The surface this minibinder covered on 30S ribosomal protein S14 from Bifidobacterium callimiconis was a mix of exposed loops, aromatic rings and acidic side chains. One loop offered backbone for pairing, another displayed a glutamate, and the helices around them supplied tryptophan, tyrosine and phenylalanine. All the complexes described here were modelled, so every binding outcome is a prediction rather than a measurement.

The target sequence: MTWEKSNEEYQNTVSTFPFTLRNGDSFPNNMSDDGGKSTLYAEGWGQDQAYFYWECSTERYILDNHQTDSAGTQEALNDLRKMTETNWYKTYIEDPDNNFVNDVITPAGLGDVSMLQEFYQSDCIWYRKINNIN

The 92-residue starting binder: GLQVKLDMTPEEARAFADEILSGFEERQENPKKRQPTRILLALRAVIVLIEHLREKGEHDLADEVFRKLKDALDRYPSPAYDGVKEALEALQ

Structure prediction before any mutation:
């Protein structure tokens, strides 16, 4: 699909998004246009952009606050668990052994955020750029 | 990446498909490294490439990429890939 069609998919996903952003974040009005009009996108790319942006907002909150806000951290971790149950995750993310829960969420709930930090570093470059975070 | 450029040369298109399929096969051969991945979206990008190659009249290369993807999915059957396999079969 074109960028315009993929961006419509993104905007539709945002308009019905089932989770709340954190840190005072808001969704960008449009998905990234780095590929621009010279690029074709797979079905699901727009959904992927919306869900990863939200995931990054949520992971940032956990990384910043897990030592000082236990209740807020557990709520954020529970939302990440619910993320793994969405039709988006089941359609576009391959995780047959539920390893995001087992290796990222569960350890973070016990205070070990090392794997969550790694996912934030690899998957949240666009999120950090938009929000002016190093 | 995961993006099909409209101005890809045949060589770039083959390299794009081969890189994604190589990553898919490596993942199947090393199950201890099966962290969550966007491989399903990447495989769908190969389907977009096949459609694009057909629209450009690159029918031999489109058929080559189609065969490579189909053979890979047939070699490693899983319910996780059924959606991609259905999308690929819809191109026939």
């Amino acid at each position: 699909m074109t960028w315009e069609k993929s961006n419509e998919e993104y905007q539709n996903t945002v308009s019905t998004f089932p989770f709340t952003l954190r840190n005072g974040d808001s969704f960008p009005n449009n998905m990234s246009d780095d590929g621009g009009k010279s690029t074709l996108y797979a079905e699901g790319w727009g959904q992927d952009q919306a869900y990863f942006y939200w995931e990054c907002s949520t992971e940032r909150y956990i990384l910043d606050n897990h030592q000082t806000d236990s209740a807020g951290t557990q709520e954020a971790l529970n939302d990440l668990r619910k993320m793994t149950e969405t039709n988006w995750y089941k359609t576009y993310i391959e995780d047959p052994d539920n390893n995001f829960v087992n290796d990222v969420i569960t350890p973070a709930g016990l205070g070990d955020v090392s794997m969550l930090q790694e996912f934030y570093q690899s998957d949240c470059i666009w999120y950090r750029k938009i929000n002016n975070i190093n | 990446g995961l993006q099909v450029k409209l101005d890809m040369t045949p060589e770039e298109a083959r390299a794009f498909a081969d890189e994604i399929l190589s990553g898919f096969e490596e993942r199947q051969e090393n199950p201890k490294k099966r962290q969550p991945t966007r491989i399903l979206l990447a495989l769908r990008a190969v389907i977009v490439l096949i459609e694009h190659l057909r629209e450009k009249g690159e029918h031999d290369l489109a058929d080559e990429v189609f065969r490579k993807l189909k053979d890979a999915l047939d070699r490693y059957p899983s319910p996780a890939y059924d959606g991609v396999k259905e999308a690929l079969e819809a191109l026939q």

At the outset, the binder's N-terminal loop paired with the backbone of target Ser38 and Leu40. The loop before its second helix lay across target Glu94 to Phe100, and that helix rested against target Trp45, Phe52 and Tyr92. Each step applied a few swaps to the parent sequence, the best design up to that point.

Step 1 combined p.Leu6Phe in the N-terminal loop, p.Arg27Lys in helix 1 and p.Pro36Ala in the loop before helix 2, for a large predicted loss. Proline had nestled against target Asp95, Asn99, Phe100 and Phe119, whereas alanine held none of them. Phe6 lost target Leu40, and Lys27 kept the salt bridge to target Glu94 but not the hydrogen bond to its backbone. Three other hydrogen bonds also vanished, so the damage seemed widely spread.

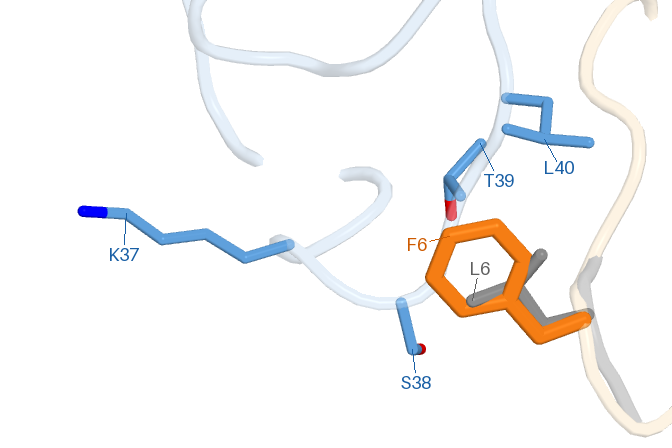
The p.Leu6Phe swap beside target Lys37 to Leu40, with the old side chain gray, the new one orange and target residues blue. Each close-up shows one of several predicted models, with close polar atoms joined by dashes; the text follows the consensus of the predictions, so the two can differ.

Step 2, p.Gln35Arg in the loop and p.Leu40Lys in helix 2, left predicted binding about the same. Arg35 traded a hydrogen bond to target Asp103 for contacts with Phe119, Ser122 and Asp123. Lys40 still lay along target Tyr92 and Glu94 and reached the backbone of Lys90. The added polar contacts brought no net benefit, and the parent sequence stayed.

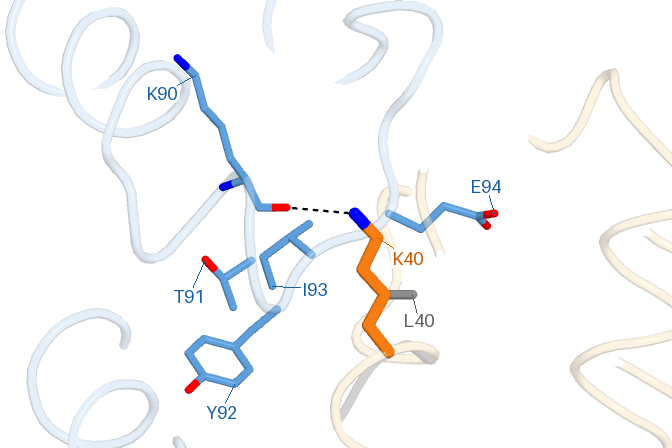
The p.Leu40Lys swap near target Lys90 to Glu94.

In step 3, p.Lys33Ser in the loop and p.Arg38Gly in helix 2 made no real difference in silico. Position 33 had no lasting contact either way. Glycine gave up a salt bridge to target Asp48 and packing against Phe52, which suggested that these were dispensable.

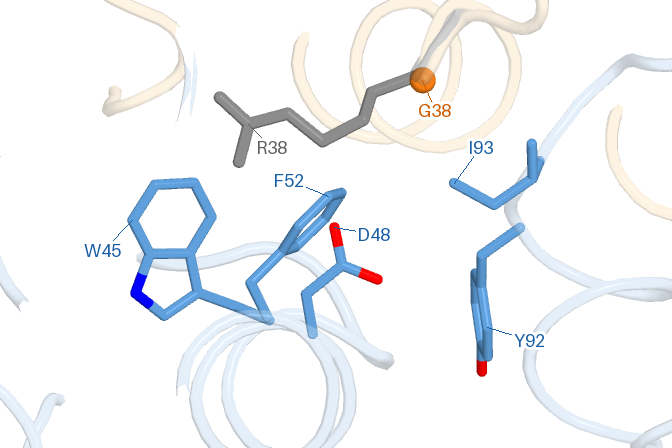
The p.Arg38Gly swap near target Trp45, Asp48 and Phe52.

With p.Pro36Tyr, p.Leu40Lys and the helix 2 swap p.His52Phe, step 4 was predicted to bind worse. Tyr36 found no stable partner in place of proline's four, and binder Arg34 lost its backbone hydrogen bond to target Asn99. Phe52 touched target Leu40 as histidine had, while Lys40 slipped off target Glu94. The disturbed loop was a plausible cause.

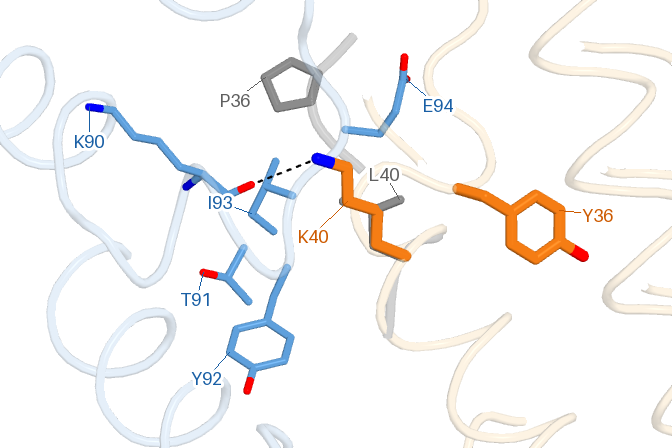
The p.Pro36Tyr and p.Leu40Lys swaps near target Lys90 to Glu94, with the old binder laid onto the new pose.

Step 5 changed one face of helix 2 with p.Arg44Lys, p.Val48Asp and p.His52Arg, and the modelled interaction got much weaker. The original residues had covered target Tyr92, Leu40 and Ala42. The variant could not be placed reliably, but putting a carboxylate against leucine and alanine was probably costly, since nothing there would replace its lost water.

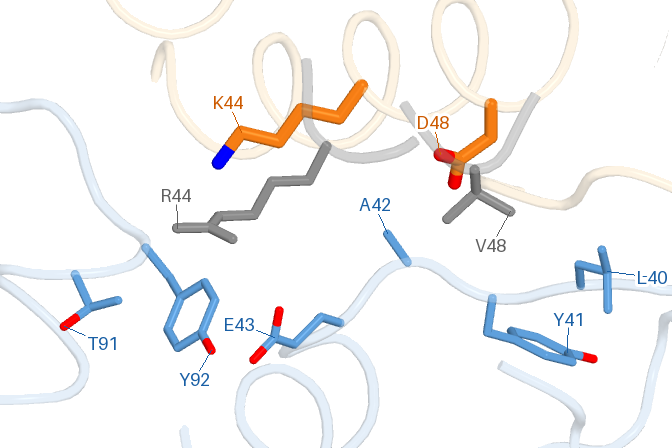
The p.Arg44Lys and p.Val48Asp swaps near target Leu40, Ala42 and Tyr92.

Step 6 tried p.Leu2Pro and p.Gln3Ser at the N-terminus and performed on a par with the parent sequence in silico. Pro2 only grazed target Trp45, and Ser3 kept Tyr41 but lost Thr39. Binder Arg34 gained a salt bridge to target Glu94. The tip of the chain appeared tolerant of smaller side chains.

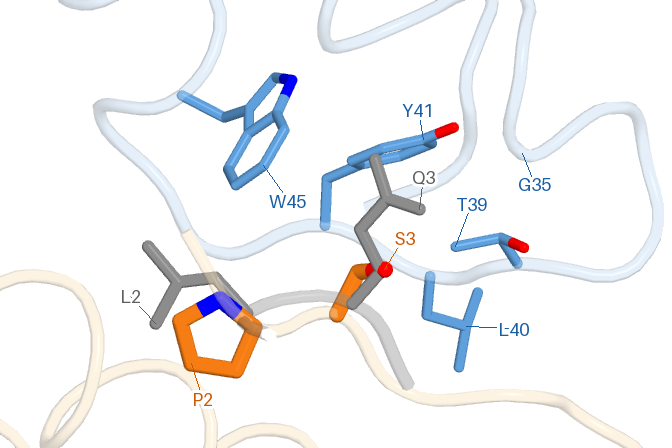
The p.Gln3Ser and p.Leu2Pro swaps near target Thr39, Tyr41 and Trp45.

Step 7 brought together p.Leu6Lys, p.Gln35Arg and, in helix 2, p.Leu41Met, for a predicted gain. Lys6 preserved leucine's backbone pairing and packing and added a hydrogen bond to the backbone of target Lys37. Arg35 left target Asp103 for Phe119 and Ser122, while flexible Met41 kept Gly44, Trp45 and Tyr92 but left Asp48. No swap could be credited alone, and all three entered the parent sequence.

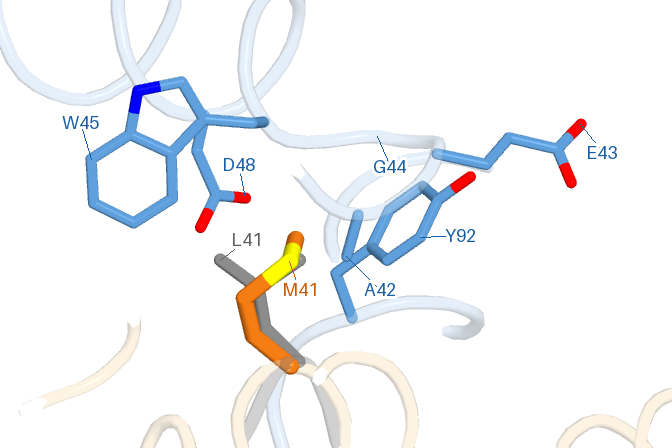
The p.Leu41Met swap among target Gly44, Trp45, Asp48 and Tyr92.

Step 8, with the loop swaps p.Lys5Phe, p.Pro36Val and p.Thr37Val, was predicted to impair binding severely. Lys5 had hydrogen-bonded to target Thr39, Pro36 had touched Asp95, Phe100 and Phe119, and Thr37 had paired with the backbone of Glu94. No trustworthy arrangement emerged, so changes at two separate anchors may have been too much.

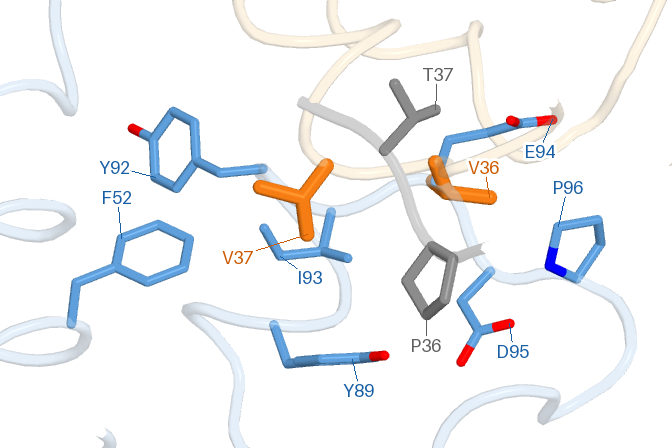
The p.Pro36Val and p.Thr37Val swaps near target Tyr92 to Pro96, with the variant laid onto the earlier design's pose.

Step 9 introduced p.Gln3Tyr, p.Arg27Ser and p.Arg35Glu and underperformed in silico. Tyr3 spread beyond target Thr39 to Gly35, Tyr41 and Trp45. However, Ser27 forfeited the salt bridge to target Glu94, Glu35 brought negative charge close to Asp123, and binder Thr37 lost its backbone pairing. Removing two arginines from an acidic surface likely outweighed the extra packing.

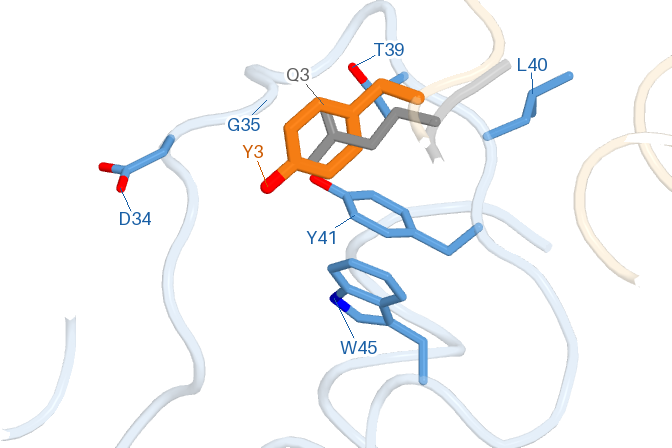
The p.Gln3Tyr swap near target Gly35, Thr39, Tyr41 and Trp45.

For step 10, p.Pro36Tyr and p.Arg44Val gave a large predicted loss. The complex was too uncertain to reveal new contacts. Besides removing proline's packing, the pair replaced the long side chain lying against target Tyr92 with one that may have been too short to reach.

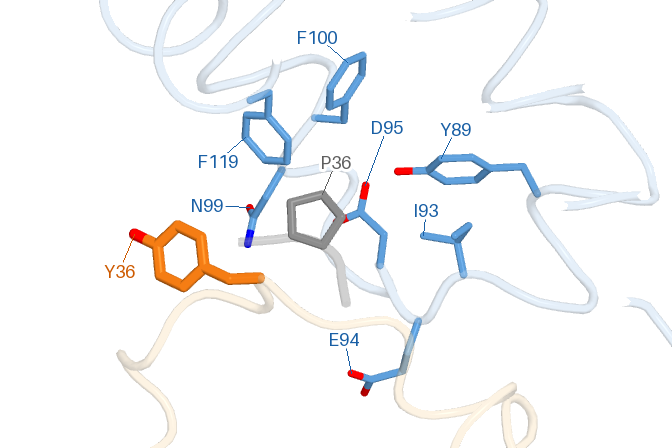
The p.Pro36Tyr swap near target Glu94, Phe100 and Phe119, with the variant laid onto the earlier design's pose.

Step 11 made p.Lys5Phe, p.Arg35Phe and p.Arg38Ile, and was predicted to bind far worse, again without a dependable placement. Three positive side chains, which had reached target Thr39, Ser122 and Asp48 respectively, became hydrophobic. Since step 3 had tolerated losing Arg38, suspicion fell more on the other two swaps or on the combined loss of charge.

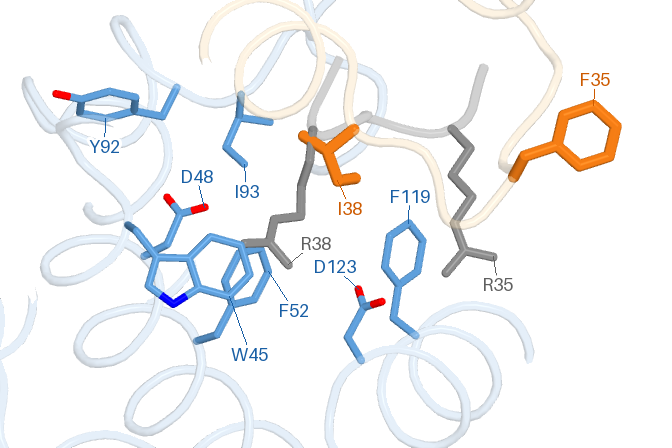
The p.Arg38Ile and p.Arg35Phe swaps near target Asp48, Phe52, Phe119 and Asp123, with the variant laid onto the earlier design's pose.

In step 12, p.Leu2Val and the helix 2 swap p.Ile39Gly made the modelled interaction stronger. Both reduced direct packing, on target Trp45 and Glu94 respectively. Yet binder Thr37 gained a hydrogen bond to target Glu94, Arg34 a salt bridge to Asp97, and Leu40 contact with Thr91, although Arg38 lost Asp48. Removing bulk perhaps let the neighbors settle closer. Both swaps were carried forward.

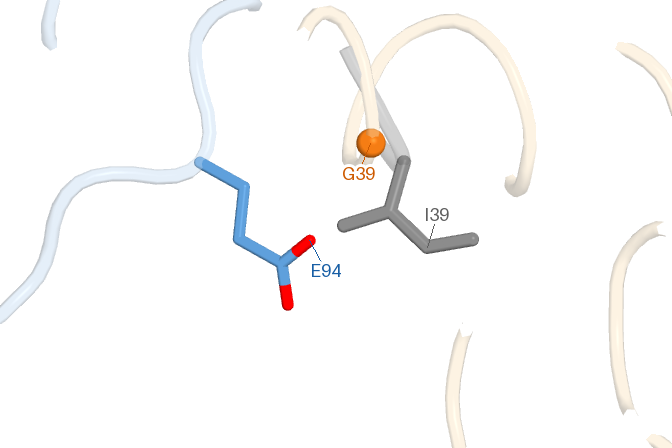
The p.Ile39Gly swap beside target Glu94.

Step 13 paired p.Phe24Leu in helix 1 with p.Lys33Glu, and predicted binding was essentially unchanged. Both sat at the margin: position 24 skimmed target Glu94 before and after, and Glu33 lost only a faint contact with Asn99. Binder Thr37 also lost its new hydrogen bond, with no evident cost.

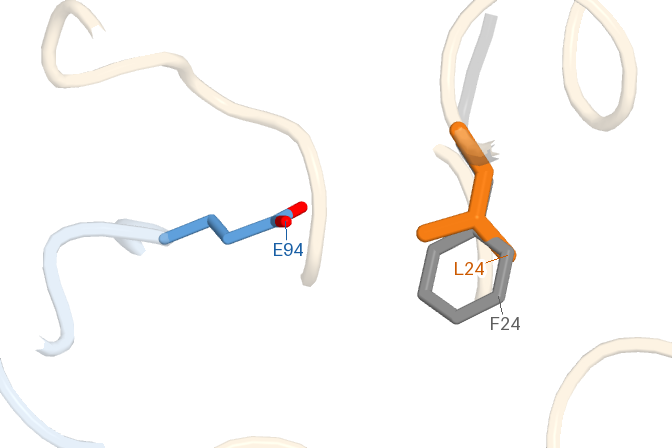
The p.Phe24Leu swap near target Glu94.

Step 14, comprising p.Pro36Tyr, p.Leu40Lys and p.Phe66Tyr in helix 3, produced a predicted loss. Here Tyr36 touched target Ile93, Phe100 and Phe119 but gave up Asp95 and Asn99. Lys40 kept leucine's contacts and added the bond to the backbone of target Lys90, while position 66 stayed off the interface. The ring may have fitted poorly in this version of the loop.

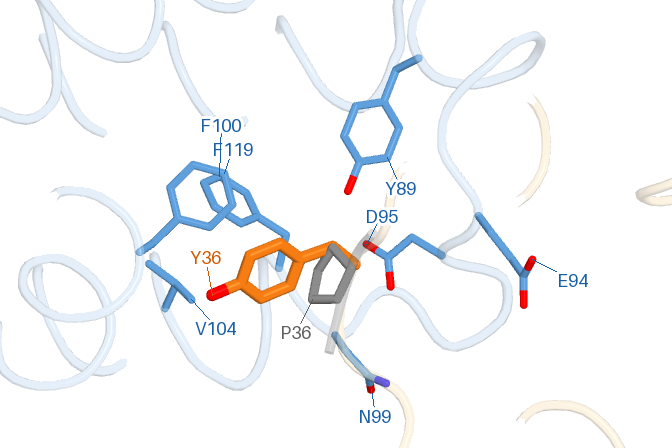
The p.Pro36Tyr swap near target Asp95, Asn99, Phe100 and Phe119.

Step 15 tested p.Gln3Met, p.Arg35Lys and p.Gly39Ala, which together were predicted to impair binding. Met3 added target Tyr41, but Lys35 kept only Phe119, dropping the salt bridge arginine had by then formed with Glu118. Ala39 pressed on target Glu94, and binder Thr37 and Met41 lost hydrogen bonds to Glu94 and Tyr92. Lysine's shorter reach or the added methyl group could have been responsible.

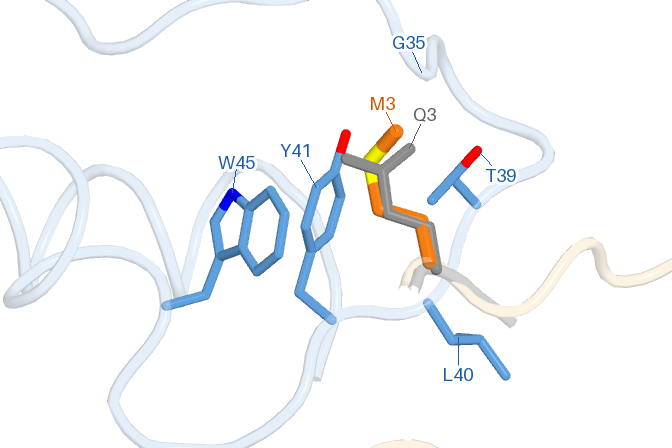
The p.Gln3Met swap near target Thr39, Tyr41 and Trp45.

With p.Arg38Thr and the helix 4 swap p.Tyr81His, step 16 matched the parent sequence in silico. Threonine still touched target Phe52, whereas His81 lost tyrosine's hydrogen bond and packing with Glu94. Binder Arg34 and Thr37 also lost polar contacts, and the contacts did not explain why so little changed.

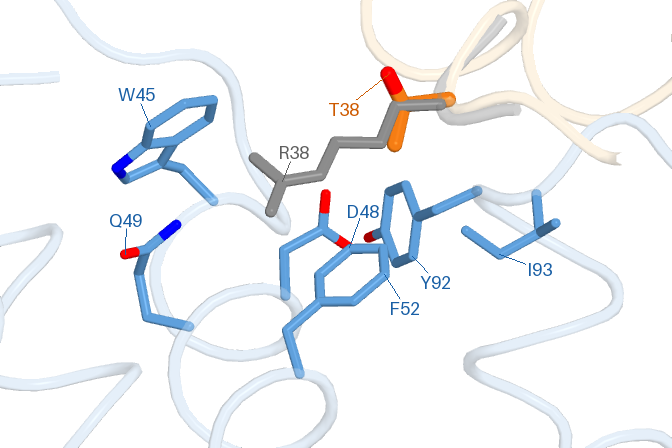
The p.Arg38Thr swap near target Trp45, Asp48 and Phe52.

Step 17 joined p.Gln3Lys, p.Pro36Tyr and p.Thr37Pro, and outperformed the parent sequence in silico. Lys3 added target Tyr41 to Thr39 and Trp45, and the loop before helix 2 shifted register. Tyr36 took over the backbone pairing with target Glu94 from position 37, while Pro37 settled against Phe52, Phe119 and Asp123. Arg35 now lay on target Asp95 and Phe100 and formed salt bridges with Glu55 and Asp123. The adjacent proline may explain why tyrosine suited position 36 this time. All three swaps were kept.

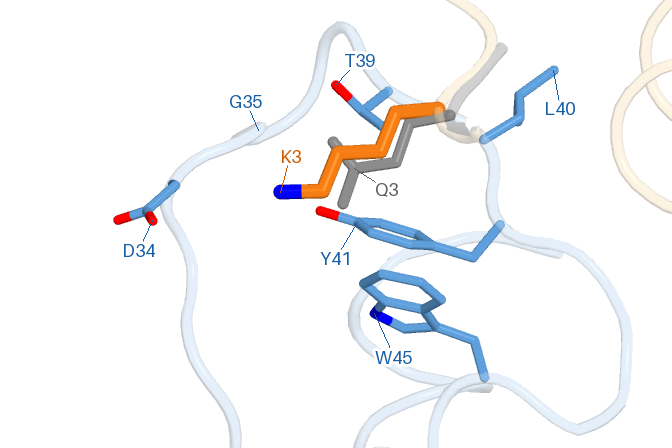
The p.Gln3Lys swap near target Thr39, Tyr41 and Trp45.

In step 18, p.Arg35Ser, p.Pro37Tyr and p.Met41Ile made the modelled interaction weaker. Ser35 lost both salt bridges and all of arginine's packing, and branched Ile41 retained only target Trp45. Tyr37 touched the same residues as proline, but Tyr36 moved off target Glu94 toward Ile93, Phe100 and Phe119. The loop had apparently lost some of what held it in place.

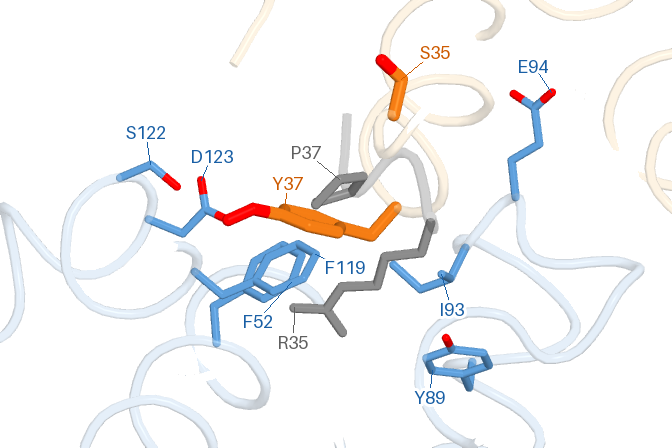
The p.Pro37Tyr and p.Arg35Ser swaps near target Phe52, Glu94, Phe119 and Asp123.

The best design was therefore that of step 17, predicted to bind far better than the start, with a confidently modelled interface. It carried p.Leu2Val, p.Gln3Lys, p.Leu6Lys, p.Gln35Arg, p.Pro36Tyr, p.Thr37Pro, p.Ile39Gly and p.Leu41Met.

Its sequence: GVKVKKDMTPEEARAFADEILSGFEERQENPKKRRYPRGLMALRAVIVLIEHLREKGEHDLADEVFRKLKDALDRYPSPAYDGVKEALEALQ

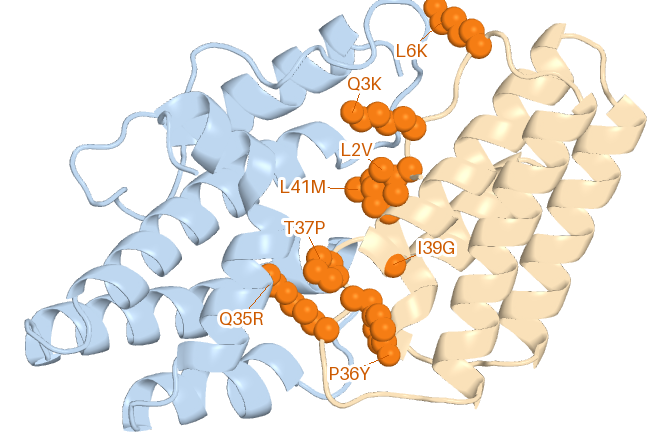
The whole final complex, with the target pale blue, the binder pale orange and side chains that differ from the start as orange spheres.

Because swaps always came in groups, the lessons for single positions remained inferences. The predictions favored backbone pairing from binder positions 4 and 6 to target Leu40 and Ser38, with lysines at 5 and 6 adding hydrogen bonds. They also favored a loop paired with the backbone of target Glu94, supported by binder Arg27. In that loop, arginine at 35 spanned acidic and aromatic partners, and proline at 36 or 37 lay against target Phe119. Along helix 2, the preferred set was glycine at 39, methionine at 41 against target Trp45 and Tyr92, arginine at 44, and small, nonpolar valine at 48 over target Leu40 and Ala42.

Binder positions 2, 3, 33 and 38 looked more permissive. The predictions argued against acidic residues at 35 or 48, phenylalanine at 5, shortening Arg35 or Arg44, and replacing Pro36 without a proline at 37.